Side-chain changes in a nanobody designed against a bacterial zinc-binding protein

The target is a zinc-binding protein from Eubacteriales, possibly a single domain of it: MDVQKEYERIKALFDGADESQLSLIDGTLWEAARIRVELNSLHEIVKQSGLIKVHPQNPALQKELPVSKLIVKTRANYLNYISKLASLLGKNIDDEDEDLSDYE

The starting binder is a nanobody, numbered sequentially along its chain: EVQLVESGGGLVQAGGSLRLFCAASGFDSDALLDAWLRQAPGKRREWVALILDDGRTYYADSVKDRFTISRDNAKNTVSLQMNSLKPEDTAIYFCARIDSDYGPLWGQGTQVTVSS

Computed backbone of the complex, before any changes:
């Protein structure tokens, strides 16, 4: 449900693309939407827990919560998929030789 | 509090030029993609130009070589330079942004009218 809604929100930035352009980017749109929903969930966790937990009996002891590393990775992954969407849209006419499969 | 506001729209004669601006305010995070889209009366909205966080740009065929999207990080604005305007460029122009912390955001639009 949330992923479907986010898919439509992202897709709206690419309104006016023809059927072949949309078919080319559709899988990437779904992945970007899924990653956005994951990122939103991680942001909610950070709002509740913060990025670092201080030891309750020894405040000099701190540790980075696992969510801190995951949010950084997830944000970078989101950027990669957004960049891929734009690049695939541009390839419909000008540059069909570039391959974006190198991104994780 | 995050907001995109378009400006610079107006009436211009065919063959003329116009520059649109999109002011971003309230953001303390990274823009991943900024876009301009347009919607002519009675038509579907269509994308016009995109700019990525690394500066790469992409254009719809109908505006390629006539329109230039650019970003001014110091002023936190995105602009669209429109040259060689045609009556078919008449539309409401919207800016939109995909941000690292926010989903897609839209401005309210600015009217561009190109008279023949």
């Amino acid at each position: 449900m949330d992923v479907q809604k986010e898919y439509e929100r992202i897709k709206a930035l690419f309104d006016g693309a023809d059927e072949s352009q949309l078919s080319l980017i559709d899988g990437t749109l779904w992945e970007a939407a899924r990653i956005r929903v994951e990122l939103n969930s991680l942001h909610e966790i950070v709002k509740q827990s913060g990025l670092i937990k201080v030891h309750p009996q020894n405040p000099a002891l701190q540790k980075e919560l696992p969510v801190s590393k995951l949010i950084v990775k997830t944000r970078a992954n989101y950027l990669n998929y957004i960049s891929k969407l734009a690049s695939l849209l541009g390839k419909n006419i000008d540059d069909e030789d570039e391959d974006l499969s190198d991104y994780e | 509090e995050v907001q995109l506001v378009e400006s610079g729209g107006g009436l211009v004669q065919a063959g003329g030029s116009l520059r649109l601006f999109c002011a971003a305010s309230g953001f303390d995070s990274d823009a991943l993609l900024d876009a301009w889209l347009r919607q002519a009366p009675g038509k579907r909205r269509e994308w016009v130009a995109l700019i990525l966080d690394d500066g790469r740009t992409y254009y719809a065929d109908s505006v390629k070589d006539r329109f230039t999207i650019s970003r001014d990080n110091a002023k936190n604005t995105v602009s669209l330079q429109m040259n060689s305007l045609k009556p078919e460029d008449t539309a409401i122009y919207f800016c939109a942004r995909i941000d690292s912390d926010y989903g897609p955001l839209w401005g309210q639009g600015t009217q561009v009218t190109v008279s023949s």

All structures here are computed rather than measured, and every statement about binding is a prediction drawn from the modeled interface.

The first round makes S100D in the binder's CDR3, where Ser100 rests against the target's Arg75 and forms a backbone hydrogen bond to its Arg36. The predicted outcome for engagement of the target is a loss. Asp100 keeps these contacts and adds a salt bridge with Arg75, but the binder's Ala96 loses contact with the target's Leu13. The new charge pair may come at the expense of packing elsewhere, and the starting design remains the baseline.

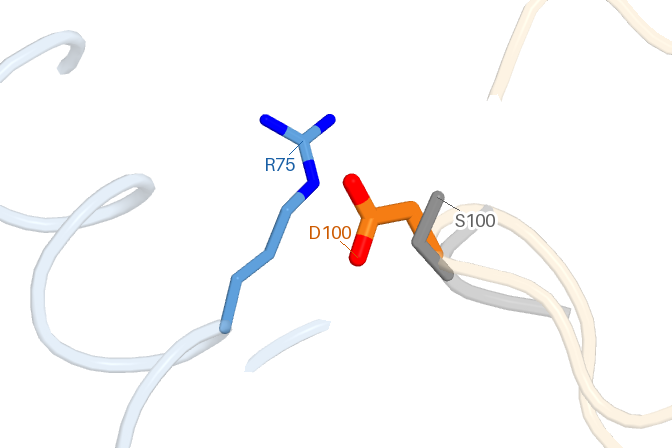
S100D beside the target's Arg75, with the old side chain in gray, the new one in orange and target residues in blue. Dashes in these pictures mark polar contacts in a single prediction; only those that persist from model to model count as bonds in the text.

The next mutation, I98L, alters a CDR3 isoleucine that lies against the target's Leu13, Tyr78 and Ile82. With I98L, the binder is predicted to bind less tightly. Leu98 retains Leu13 and Ile82 but misses Tyr78, and the binder's Ala96 again parts from Leu13. The two isomers branch at different carbons, so shape probably matters here as well as hydrophobicity. Ile98 stays.

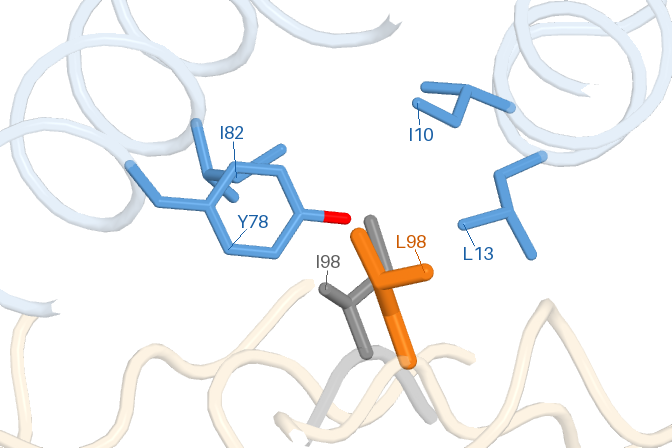
I98L with the target's Ile10, Leu13, Tyr78 and Ile82.

In CDR2, L52M replaces a leucine that touches the target's Ser83 and Ala86. One would expect this variant to bind about as tightly as the baseline. Met52 preserves those contacts and also reaches the target's Ile82. A flexible hydrophobic chain seems to fit, but its extra reach brings no clear benefit, and leucine is retained.

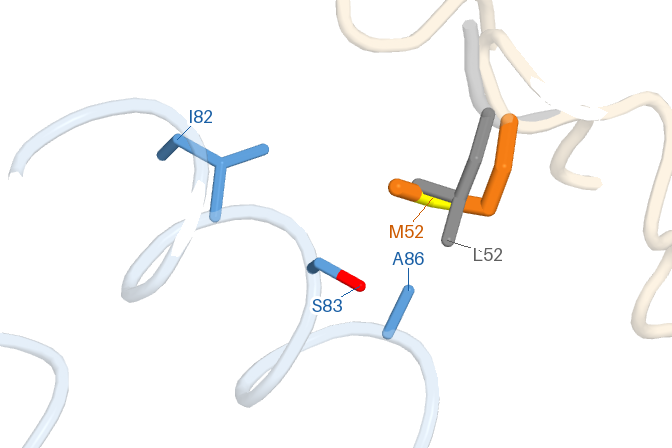
L52M with the target's Ile82, Ser83 and Ala86.

L33I changes a CDR1 leucine in contact with the target's Ile82. The binder bearing L33I is predicted to stick to the target worse than the baseline. Its position on the target becomes uncertain, so no new contacts can be assigned. Branching closer to the backbone may spoil a fit that suits leucine, and the mutation is dropped.

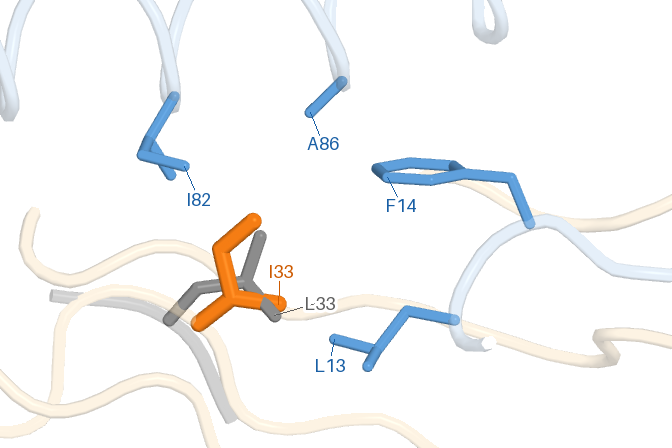
L33I with the target's Leu13, Phe14, Ile82 and Ala86.

G103L puts a side chain on a CDR3 glycine that only grazes the target's Glu6 and Arg9. Predicted binding goes down sharply, and the variant has no reliable placement on the target. Glycine takes little room and permits backbone angles unfavorable to other residues, and the loop may depend on either property. Gly103 is kept.

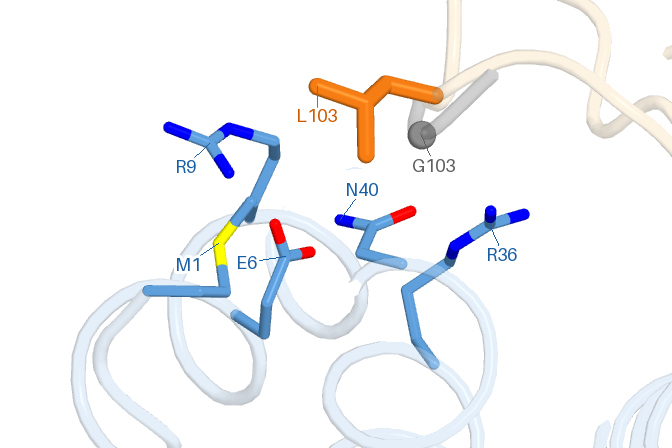
G103L with the target's Met1, Glu6, Arg9, Arg36 and Asn40.

The following round tests R56V in CDR2, where Arg56 brushes the target's Ser83. The computed outcome for target engagement is essentially no change. Val56 makes no persistent contact with the target. Since removing a long, charged side chain matters so little, this position is probably peripheral. The baseline keeps arginine.

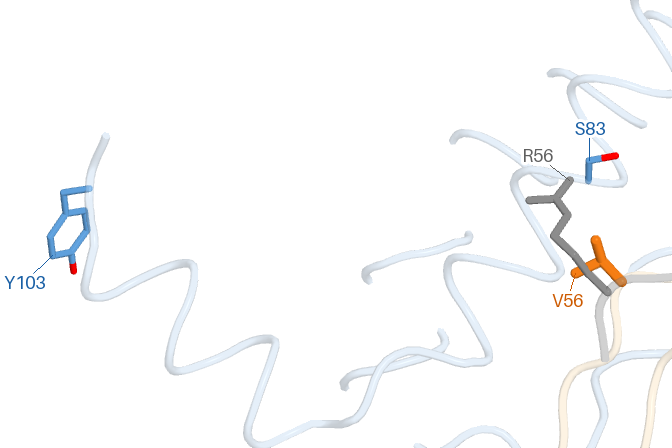
R56V with the target's Ser83 and Tyr103.

G103A returns to the binder's glycine at the fringe of the target's Glu6 and Arg9. With G103A, the modeled binder appears to bind far less tightly, and again its placement is uncertain. A methyl group is enough to cause a large loss, as leucine does, which suggests a need for glycine's backbone freedom or for the absence of any side chain. Alanine is not adopted.

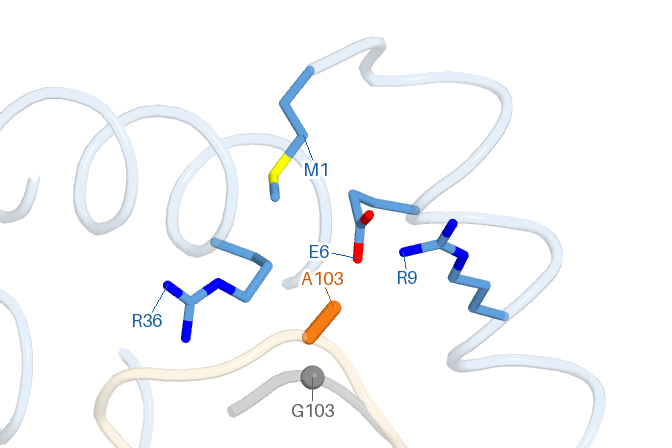
G103A with the target's Met1, Glu6, Arg9 and Arg36.

D101N removes the charge from a CDR3 aspartate that leans on the target's His43 and forms a salt bridge with its Arg75. One would expect the variant to bind about as tightly as the baseline. Asn101 only skims the target's Arg36, His43 and Arg75, while the binder's Leu32 gains contact with the target's Ile82. The salt bridge may be worth little, as is common where water competes for the charges. Asp101 remains for this baseline.

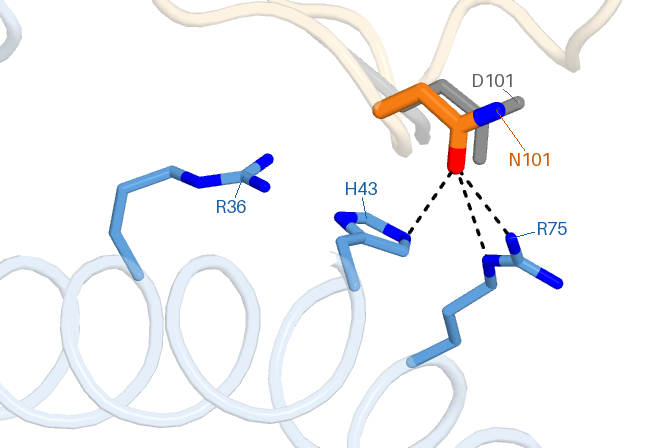
D101N with the target's Arg36, His43 and Arg75.

L33Y substitutes an aromatic ring for the CDR1 leucine that meets the target's Ile82. In the prediction, the binder bearing L33Y sticks far worse than the baseline. No dependable arrangement of the complex emerges. Together with the isoleucine result, this points to a site that is particular about shape and may lack room for a ring. Leucine stays.

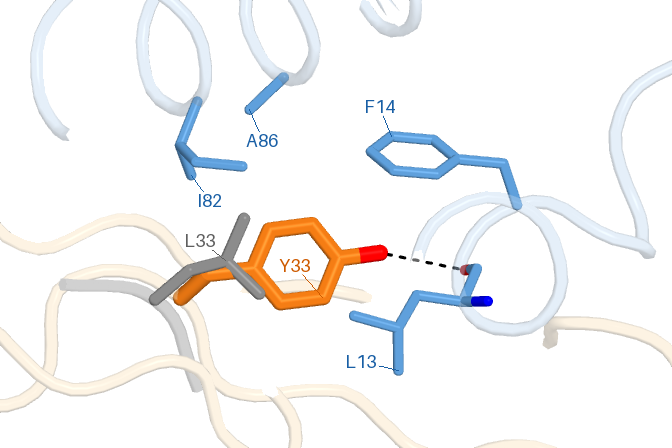
L33Y with the target's Leu13, Phe14, Ile82 and Ala86.

L50F places a ring in CDR2, where Leu50 sits against the target's Phe14 and Ala86. Predicted binding goes up. Phe50 holds those contacts and extends to the target's Leu89. Elsewhere the binder's Leu32 gains the target's Ile82, while its Pro104 loses the target's Leu13. The larger side chain probably fills this hydrophobic patch more completely, and the L50F design becomes the baseline.

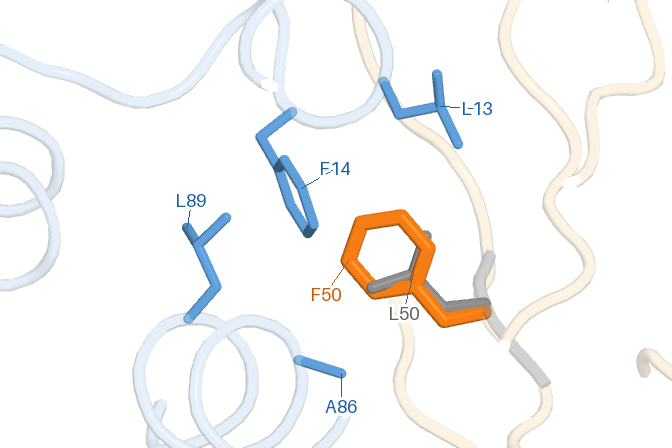
L50F with the target's Leu13, Phe14, Ala86 and Leu89.

On this background, P104E replaces a CDR3 proline that nestles against the target's Arg9 and Ile10. The predicted outcome for engagement is a large loss, and the binder can no longer be positioned with confidence. Although glutamate could in principle pair with Arg9, it brings a charge near the nonpolar Ile10 and removes proline's restraint on the backbone. Either could explain the result, and Pro104 is retained.

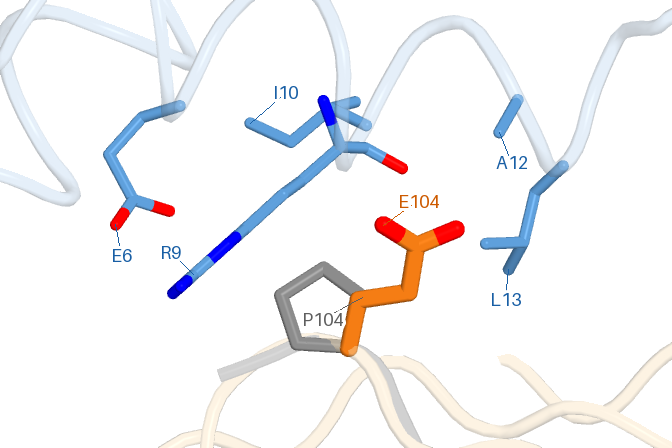
P104E, laid onto the earlier design's pose, with the target's Glu6, Arg9, Ile10, Ala12 and Leu13.

L32Y alters the CDR1 leucine that now contacts the target's Tyr78, Leu79 and Ile82. With L32Y, the modeled binder appears to bind more tightly. Tyr32 gives up Ile82, stays against Tyr78 and Leu79, and hydrogen bonds to the backbone of the target's Arg75. The binder's Asp101 also gains a backbone hydrogen bond to the target's Arg36. Tyrosine likely suits this site because it combines a broad packing surface with a polar tip. The baseline becomes L32Y/L50F.

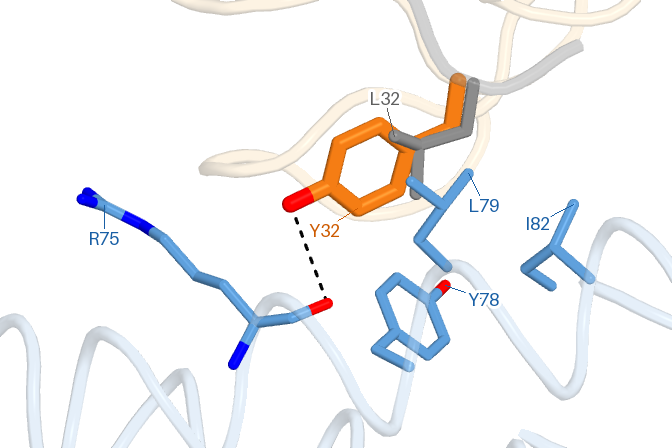
L32Y with the target's Arg75, Tyr78, Leu79 and Ile82.

D101S shortens the binder's Asp101, which at this stage has the backbone hydrogen bond to the target's Arg36, contact with His43 and the salt bridge with Arg75. One would expect the variant to bind about as tightly as the baseline. Ser101 is only in light contact with these residues, and the binder's Ser100 comes away from Arg75. As with asparagine, the negative charge seems dispensable. The baseline is unchanged.

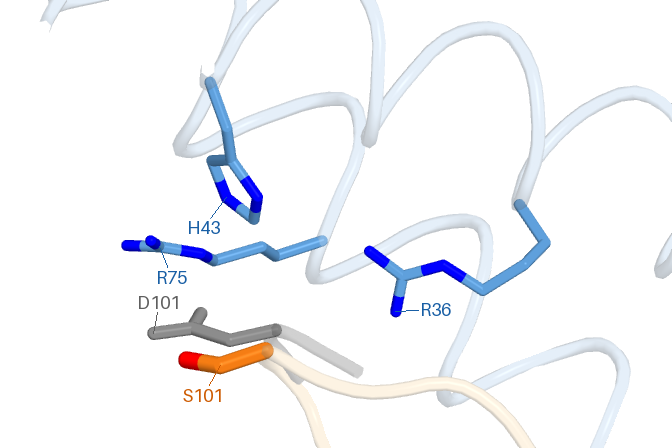
D101S with the target's Arg36, His43 and Arg75.

In CDR2, D53S replaces an aspartate that rests on the target's Leu79. The binder bearing D53S is predicted to stick about as well as the baseline. Ser53 scarcely reaches Leu79, and the binder's Ser100 again loses the target's Arg75. A carboxylate is a poor partner for leucine, so there may be little to forfeit. Asp53 is left in place.

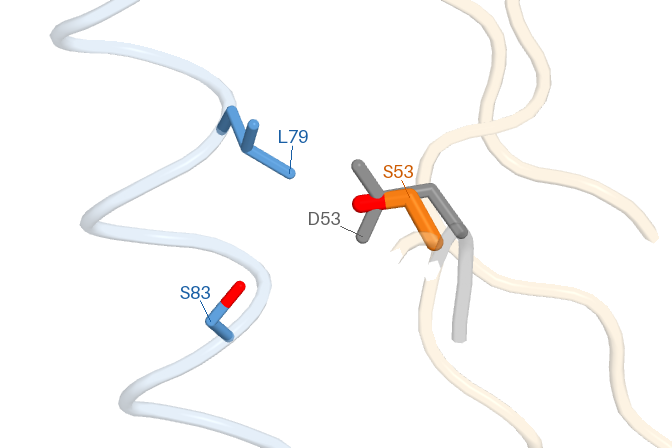
D53S with the target's Leu79 and Ser83.

D101W introduces a large aromatic side chain in place of the CDR3 aspartate that engages the target's Arg36, His43 and Arg75. Predicted binding goes up. Trp101 has no salt bridge, but it lies against the target's His43 and Lys47 and makes backbone hydrogen bonds to Arg36 and His43. The gain comes although the binder's Phe50, Ser100 and Tyr102 lose their contacts with the target's Leu89, Arg75 and Arg36, respectively. Since small polar residues are interchangeable here, the benefit probably comes from the surface that the indole ring covers. The baseline becomes L32Y/L50F/D101W.

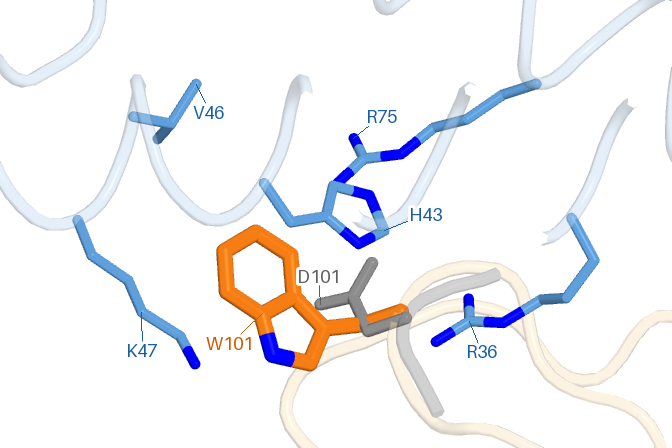
D101W with the target's Arg36, His43, Val46, Lys47 and Arg75.

L52Y brings a ring to the CDR2 leucine lying over the target's Ser83 and Ala86. The computed outcome for engagement is a large loss, with no trustworthy position for the binder. Methionine is tolerated here on the starting design, so the likely difficulty is fitting a wide, rigid side chain so close to the target helix. Leu52 is kept.

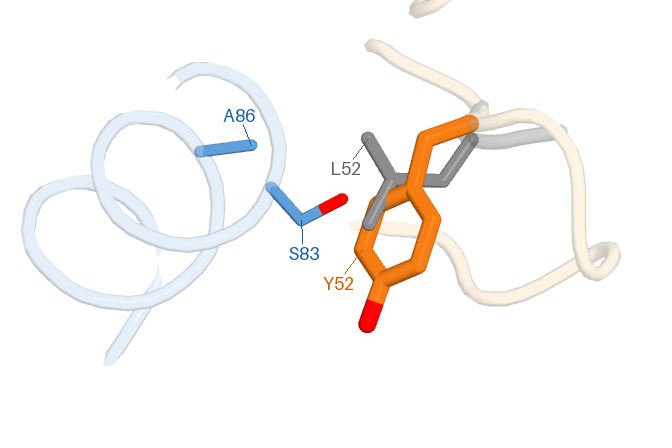
L52Y, laid onto the earlier design's pose, with the target's Ser83 and Ala86.

L33Q puts a polar amide in place of the binder's Leu33, which now touches the target's Phe14 and Ile82. With L33Q, the binder is predicted to bind far less tightly. It shifts on the target, and Gln33 contacts Leu79 and Ile82 while hydrogen bonding to Ser83 and the Leu79 backbone. The binder's Ser100 and Pro104 regain the target's Arg75 and Leu13, but its Tyr32 loses Tyr78, Leu79 and the hydrogen bond to Arg75. The new bonds apparently cannot repay that disruption. All three substitutions suggest that this site needs both the shape and the nonpolar character of leucine, which stays.

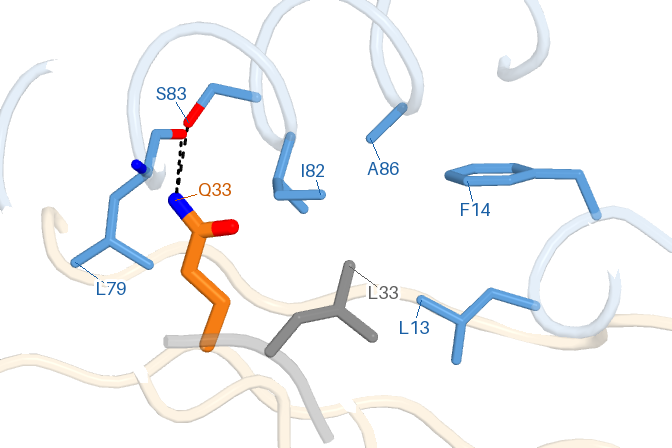
L33Q with the target's Leu13, Phe14, Leu79, Ile82, Ser83 and Ala86.

The best design overall is L32Y/L50F/D101W, which has a confidently modeled interface and is predicted to bind far better than the starting nanobody: EVQLVESGGGLVQAGGSLRLFCAASGFDSDAYLDAWLRQAPGKRREWVAFILDDGRTYYADSVKDRFTISRDNAKNTVSLQMNSLKPEDTAIYFCARIDSWYGPLWGQGTQVTVSS

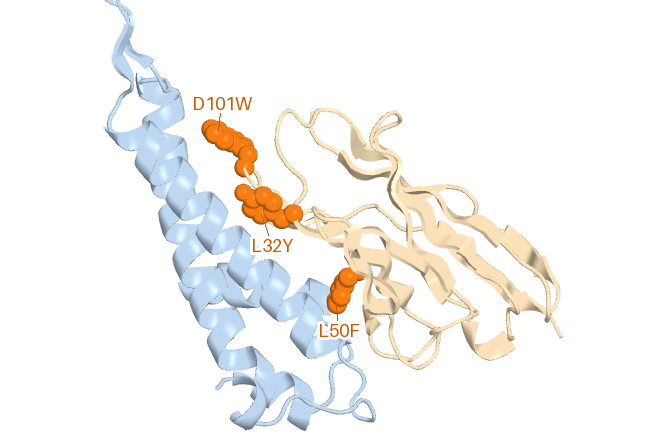
The whole final complex, with the target in pale blue, the binder in pale orange and the side chains that differ from the start as orange spheres.

The predictions favor a binder that covers the target's helical surface around Leu13, Phe14, Tyr78, Leu79, Ile82 and Ala86 with closely fitted hydrophobic side chains. The binder's Leu33 and Ile98 do better than their isomers, and position 52 accepts leucine or methionine. Aromatic residues are favored at three binder positions: Phe50 against the target's Phe14 and Ala86, Tyr32 along its Tyr78 and Leu79 with a hydrogen bond to the Arg75 backbone, and Trp101 against its His43 and Lys47.

The binder's framework also contributes in the model, although no mutation tests it. Leu37 and Trp106 meet the target's Leu13, Trp47 lies against its Phe14 and Leu89, and Arg45 pairs with its Asp15.

The predictions argue for keeping the binder's Gly103 and Pro104, and for avoiding tyrosine at positions 33 and 52, glutamine at 33 and aspartate at 100. The substitutions tried at 53 and 56 make little difference. On this target, an added salt bridge or hydrogen bond is not favored when the surrounding packing suffers.